User: The target is a NIPSNAP family protein from Chloroflexota: MICFYSNQRKVNVIYELRIYECFAGKLSNLHDRFANHTMKLFEKQGITNIGYWVTDVGPNSNELTYILGFKDAAHRTKSWENFRNDPEWQKVFEESHADGIIVKNVRNQILIPTPYSPVK

The starting nanobody, numbered sequentially along its chain, is: QVQLVESGGGLVQPGGSLRLSCVDSRSTSSIAISNWYRQAPGKERELVAALTKRGITDYADSVKGRFTISRDNAKNTVYLQMRDLKPEDTAVYYCNLRLGDLGDDDPWGQGTQVTVSS

Predicted structure:
Amino acid sequence: MICFYSNQRKVNVIYELRIYECFAGKLSNLHDRFANHTMKLFEKQGITNIGYWVTDVGPNSNELTYILGFKDAAHRTKSWENFRNDPEWQKVFEESHADGIIVKNVRNQILIPTPYSPVK
Amino acid sequence: QVQLVESGGGLVQPGGSLRLSCVDSRSTSSIAISNWYRQAPGKERELVAALTKRGITDYADSVKGRFTISRDNAKNTVYLQMRDLKPEDTAVYYCNLRLGDLGDDDPWGQGTQVTVSS
């Protein structure tokens, strides 16, 4: 018997692209919330931080763009439920709005890497 | 399954008052931000008023002192009390109740028309 303990296919990681459009003057508040709290709280729930960007050139510069990684769709669903219900997150979210509402709109896409992608 | 129903719009003269209501079929204890937006023909949707769970409010400059957002959790209802209405307040008003910054799957209602005309 040739070795059957190897060559199991890995579960395909899925990615989620998220774009937060902020109200005027609120992008710095969003950056503070992510840098000081949100990224850690994602990791607490098993959500993988992939990368975080601002728009340098584009139609809208008042945005945060970021990508998260999940093991699969079921993991994504459970992780978001756990994150939403985390009392620590809920407190951080509420307190971040002390000077008004920050996020105007959130867009997202669920992505699967192509075979040629460097990020798989 | 989740449904938001706005009501209370109508035709009103300048200086008049209206109270908009937004009823949510979900439990309100999970709502982190309650919002009212408006959209006039040919314009982008704009935030009119917002209310956090702890009671922090945020208003558009154009409505400060005239509009008041409130929430009755026992009735699963968010209100927008509008006073001293002006022709520029004419728009479709939309309720949006957010569980956080989780995404576009937070529900929107169908909207309620407010028309301020003499």

All structures and binding effects here are computed predictions, not experimental findings.

In the binder's CDR3, L99 rests against target R84. Is L99Y a favourable substitution?

Advisor: It is predicted to be neutral, so the starting design remains the reference. Tyrosine also lies against target R84, and its ring seems to add nothing.

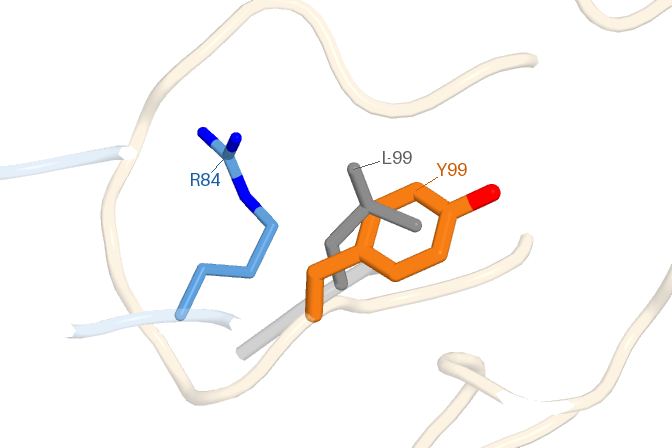
L99Y beside target R84, with the old side chain gray, the new one orange and target residues blue. Throughout, dashed lines are the polar contacts of just the one model drawn; the text goes by what most predictions agree on, which may be fewer bonds.

User: D104 in CDR3 grazes target V106. Does D104W increase binding, decrease it or leave it unchanged?

Advisor: Predicted binding is about unchanged. Tryptophan only brushes target N108, apparently finding no pocket for its bulk.

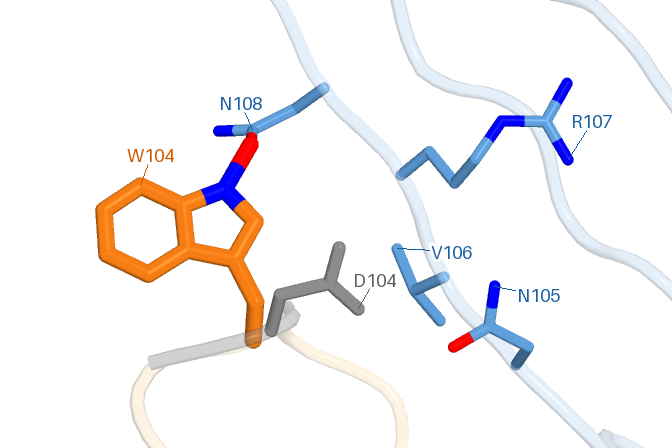
D104W with target residues N105 to N108.

User: Should I expect D104S, at that same peripheral position, to leave binding intact?

Advisor: Expect a change for the worse. Serine gains a hydrogen bond to target N108, so the contacts don't explain the decline.

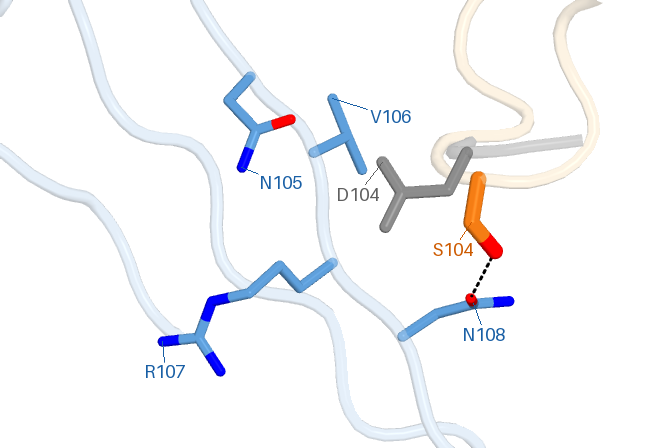
D104S with target residues N105 to N108.

User: I33 in CDR1 sits against target F93, H97 and I101. What would you expect from I33L?

Advisor: Expect roughly unchanged binding. Leucine loses target H97 but keeps the hydrophobic F93 and I101, which may suffice. Elsewhere, binder T52 rests on target E94 and binder D105 pairs with target R84, while binder L102 loses its backbone hydrogen bond to target R18.

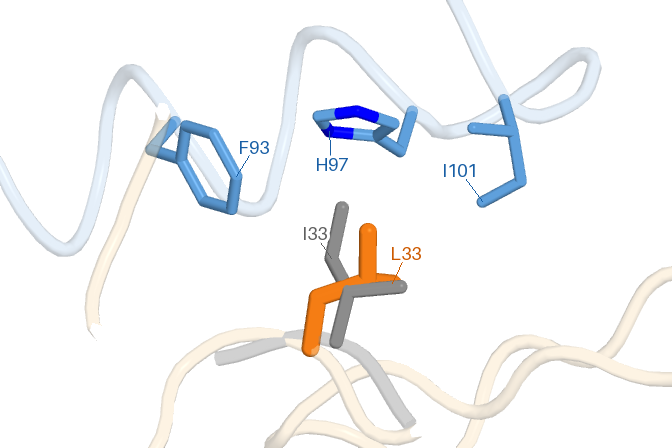
I33L with target F93, H97 and I101.

User: R54 in CDR2 touches target E94 and bonds to it through the backbone. D101 in CDR3 forms a salt bridge with target R33, backbone hydrogen bonds with R18 and Y20, and contacts with Y20, F93 and V103. Is I33L+R54T+D101E favourable?

Advisor: It is modelled as neither favourable nor harmful. L33 again loses target H97, T54 adds a hydrogen bond to target E94, and E101 keeps all of aspartate's partners. Most of the interface chemistry survives, which probably explains the tie.

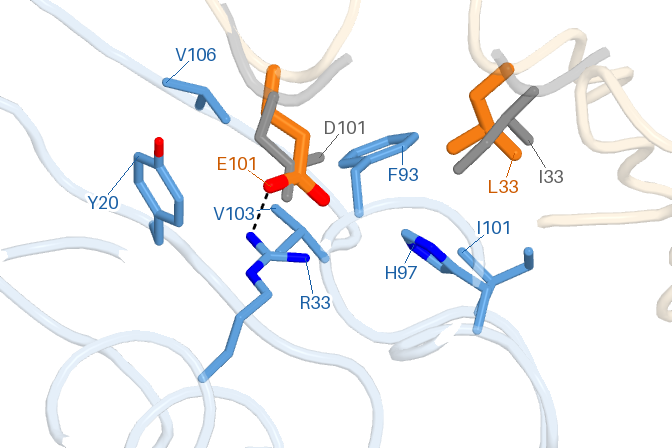
D101E and I33L with target Y20, R33, F93, H97, I101 and V103.

User: How would you classify D101E alone, at that salt bridge?

Advisor: Computed binding is essentially unchanged. Glutamate preserves the same contacts, including the bridge to target R33, suggesting that either acid fits.

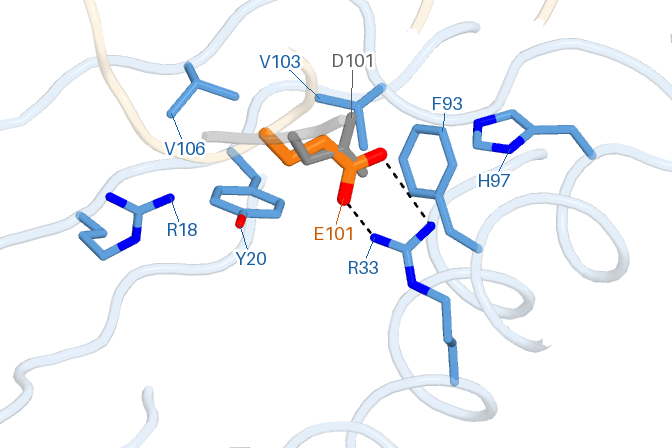
D101E with target R18, Y20, R33, F93 and V103.

User: T52 in CDR2 hydrogen-bonds to target E94 and touches H97. In CDR3, L99 and L102 meet target R84, and L102 also touches target W80 and makes that backbone bond to R18. Does T52R+L99E+L102Y leave binding intact?

Advisor: No, predicted binding worsens. The binder cannot be placed reliably, so its new contacts are unknown. Arginine may crowd the space threonine fills, but no substitution can be singled out.

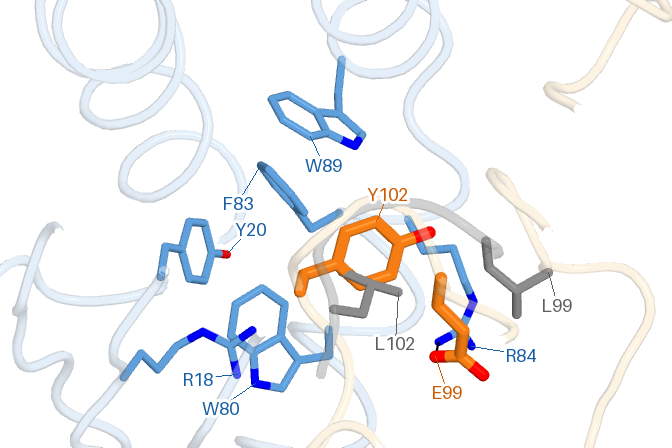
L102Y and L99E with target R18, W80 and R84.

User: T28 in CDR1 has no lasting target contact. What should I expect from T28S?

Advisor: Expect much the same binding. Serine makes no lasting contact either, so the lost methyl probably matters little. Binder T52 picks up some packing with target E94.

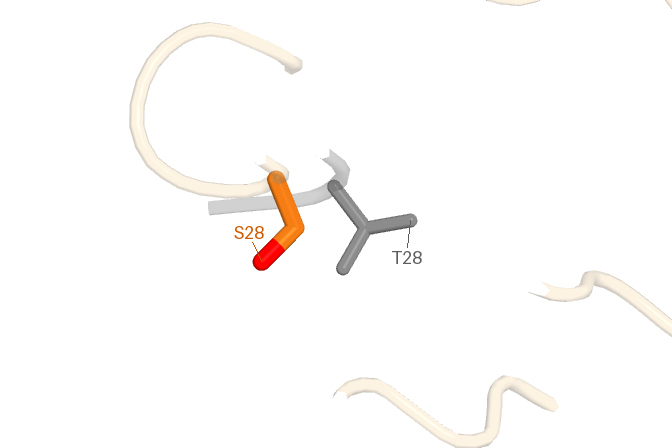
T28S, with no target residue near enough to draw.

User: In CDR2, R54 contacts target E94 and I56 meets target H97, while G103 in CDR3 skims target R18 and V106. Is R54Y+I56L+G103P favourable?

Advisor: No, it is predicted to be strongly unfavourable, and no dependable binding arrangement emerges. Proline might deny CDR3 a backbone shape that glycine allows, though the CDR2 substitutions could also contribute.

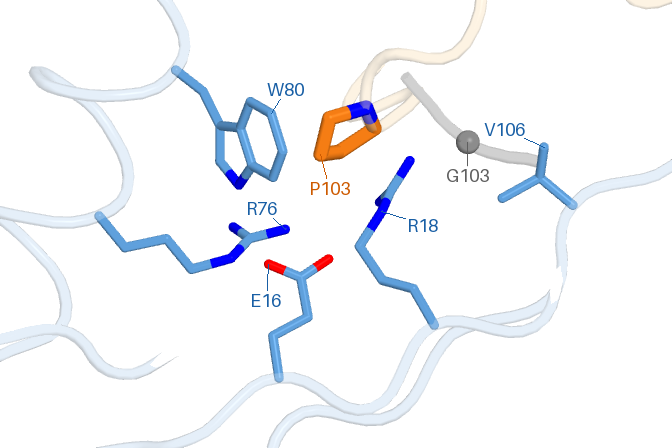
G103P with target E16, R18, R76, W80 and V106.

User: In CDR2, K53 brushes target E94, and D58 lies against target G100 and I101, hydrogen-bonding to the latter's backbone. L99 meets target R84. Classify K53R+D58S+L99I.

Advisor: Predicted binding decreases, and the complex is too uncertain to assign contacts. Losing the D58 hydrogen bond is a possible cause, but this trial doesn't isolate it.

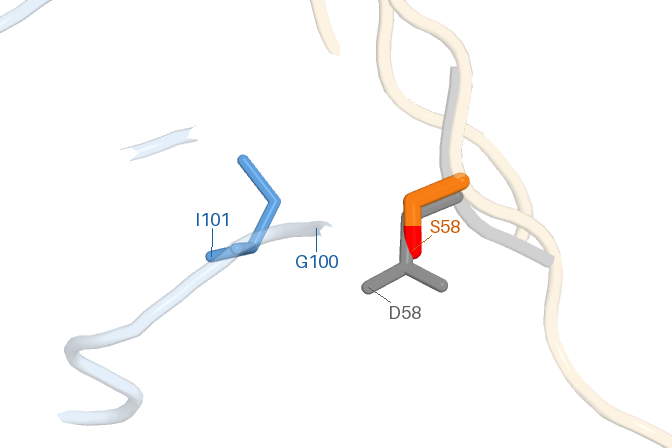
D58S with target G100 and I101.

User: Would G103S, replacing the glycine that skims target R18 and V106, change binding?

Advisor: Yes, the predicted change is for the worse. Serine retains only a light touch on target V106. With so little contact involved, glycine's value may lie in its backbone freedom or small size.

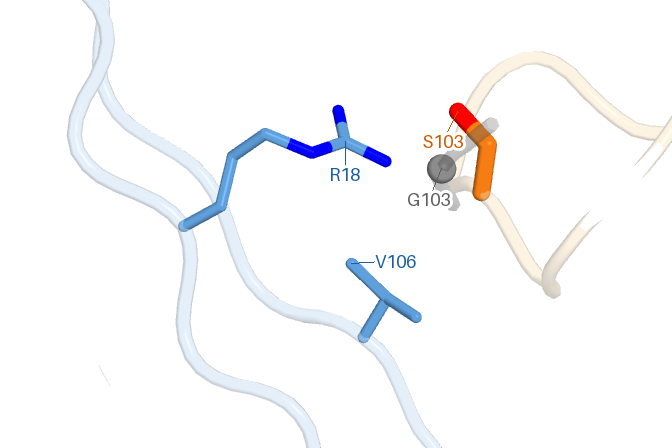
G103S with target R18 and V106.

User: G55 in CDR2 grazes target E94, L99 touches target R84, and D101 bridges to target R33. What would you expect from G55L+L99M+D101Y?

Advisor: Expect much weaker binding. There is no trustworthy placement to inspect. Tyrosine cannot supply the salt bridge, a plausible cost, although the other substitutions may share the blame.

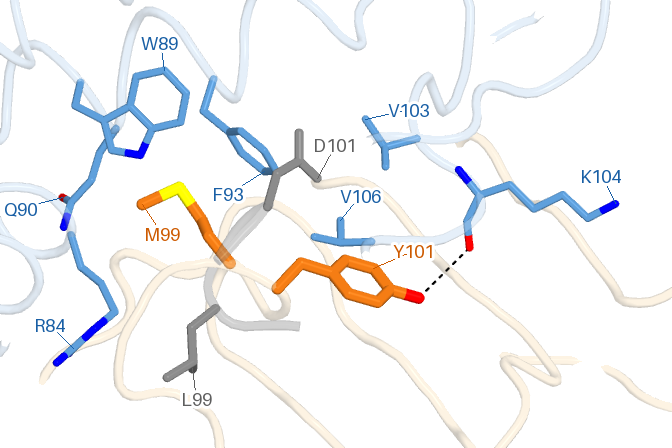
D101Y and L99M with target R84, W89, F93 and V103.

User: Is D101Q alone favourable at that bridging position?

Advisor: No, the prediction is unfavourable, and the binder's placement is unresolved. Glutamine resembles the tolerated glutamate in size but is uncharged, which suggests that the negative charge facing target R33 matters. The starting design is still the reference.

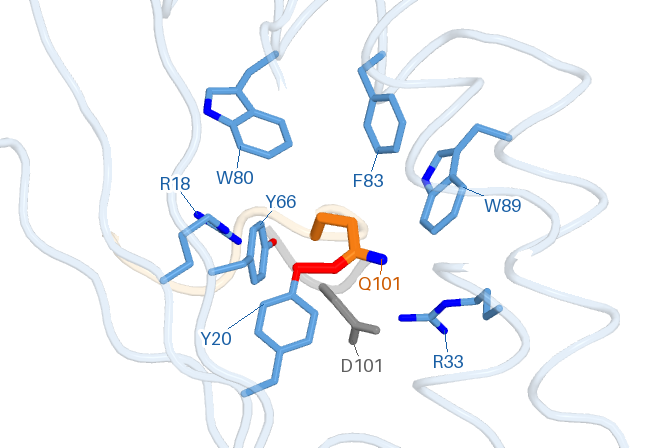
D101Q with target R18, Y20 and R33.

User: I31 and S34 in CDR1 make no consistent target contact, while L102 engages target R18, W80 and R84. Classify I31L+S34H+L102F.

Advisor: Predicted binding increases, and this design becomes the reference. L31 nestles against target R84, W89, Q90 and F93, while H34 has no stable partner. F102 keeps target W80 and the backbone bond to R18.

Binder S30 now meets target Q90, and binder R98 bonds to the backbone of target K104. Binder A32 and L99 lose target F93 and R84, respectively. Burying leucine against aromatic rings plausibly helps, but the credit cannot be divided among the three substitutions.

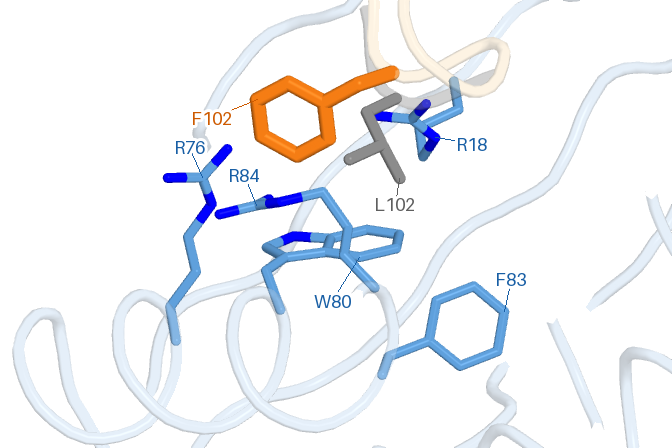
L102F with target R18, W80, F83 and R84.

User: R54 has both packing and a backbone bond with target E94. Does R54G leave the new reference's binding intact?

Advisor: Expect a change for the better, so R54G joins the reference. Glycine gives up the packing but keeps the backbone bond, and binder T52 settles against target H97. The arginine side chain appears dispensable, and glycine may let CDR2 turn more comfortably.

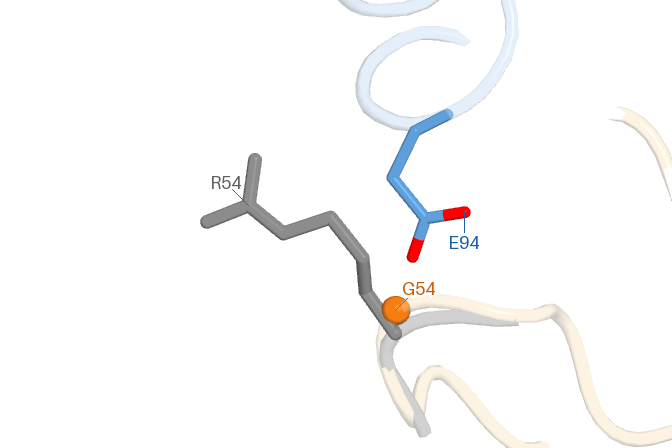
R54G with target E94.

User: K53 grazes target E94, G54 bonds to it, and D104 now has no persistent contact. What would you expect from K53F+G54E+D104G?

Advisor: Expect far weaker binding. F53 finds no steady partner, G104 skims target V106 and N108, and E54 presses a negative charge against target E94. Among other shifts, binder T52 loses its hydrogen bond to that glutamate. Charge repulsion is a likely contributor, though it isn't tested alone.

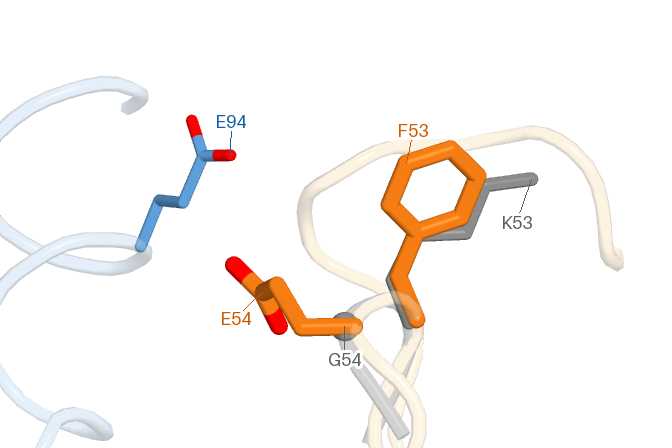
G54E and K53F with target E94, the old binder overlaid on the new pose.

User: Is K53R alone favourable, given lysine's slight contact with target E94?

Advisor: It is predicted to be neutral. Arginine keeps the positive charge and the same glancing contact, so the target probably sees little difference.

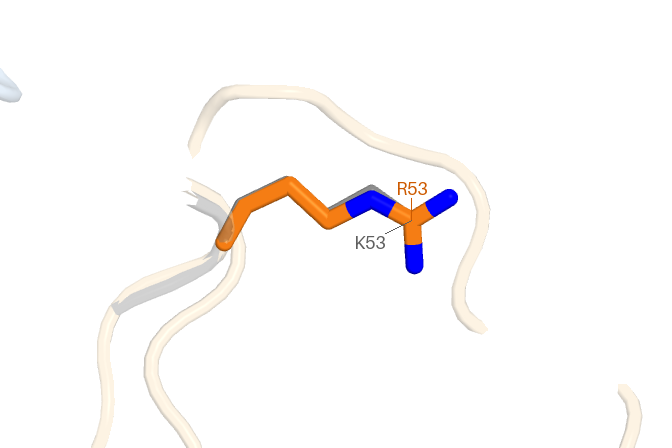
K53R, with no target residue near enough to draw.

User: K53 brushes target E94, D58 holds target G100 and I101, and D104 lacks a regular partner. Classify K53R+D58A+D104E.

Advisor: Computed binding is about unchanged, so the reference stays. R53 makes no steady contact. A58 lacks aspartate's hydrogen bond but touches target F23 and I101, so that bond seems dispensable in this setting. E104 forms a salt bridge with target R76 and a hydrogen bond with N108, but approaches the target's like-charged E16. Packing also shifts around target I101, and gains and losses may cancel.

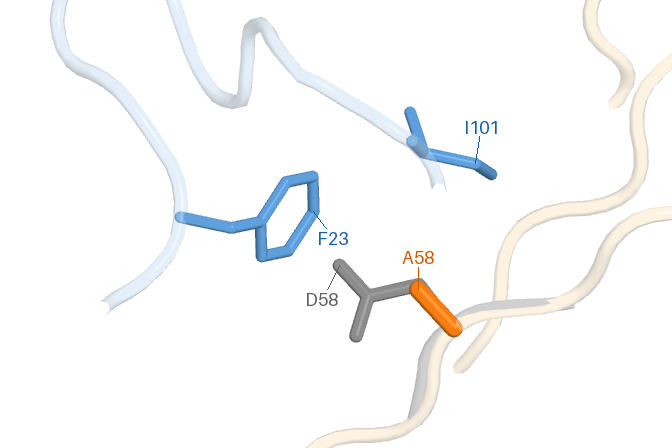
D58A with target F23 and I101, the old binder overlaid on the new pose.

User: Which design is best overall?

Advisor: The one carrying I31L+S34H+R54G+L102F. Its predicted binding is far better than the starting design's, with moderate confidence in the modelled interface.

Its sequence is: QVQLVESGGGLVQPGGSLRLSCVDSRSTSSLAIHNWYRQAPGKERELVAALTKGGITDYADSVKGRFTISRDNAKNTVYLQMRDLKPEDTAVYYCNLRLGDFGDDDPWGQGTQVTVSS

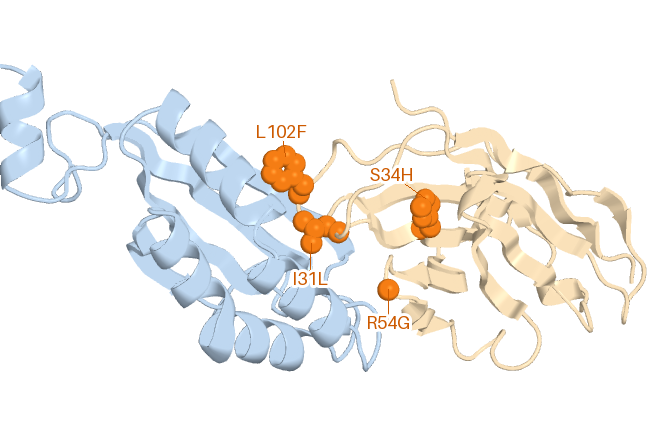
The final complex, with the target pale blue, the binder pale orange and side chains that differ from the start as orange spheres.

User: What does this target want from a binder?

Advisor: The predictions favour aliphatic side chains against its helical surface and nearby loops. Binder L31 covers target R84, W89, Q90 and F93, and binder I33 covers target F93, H97 and I101. Binder L47, A50 and I56 add packing with target F23, I101 and H97, respectively, and binder D58 bonds to the backbone of target I101.

Around target E94, they favour hydrogen bonds from binder T52 and from the backbone at position 54, where glycine does best among the residues tried.

In CDR3, they favour an acid at 101 facing target R33, and glycine at 103. Binder R98 bonds to the backbone of target V103 and K104, and hydrophobic F102 rests on target R84 in the final model.

They disfavour removing the charge at binder position 101 or putting serine at 103 or 104. On less direct evidence, from combined substitutions, they also disfavour proline at 103 and an acid at 54 beside target E94.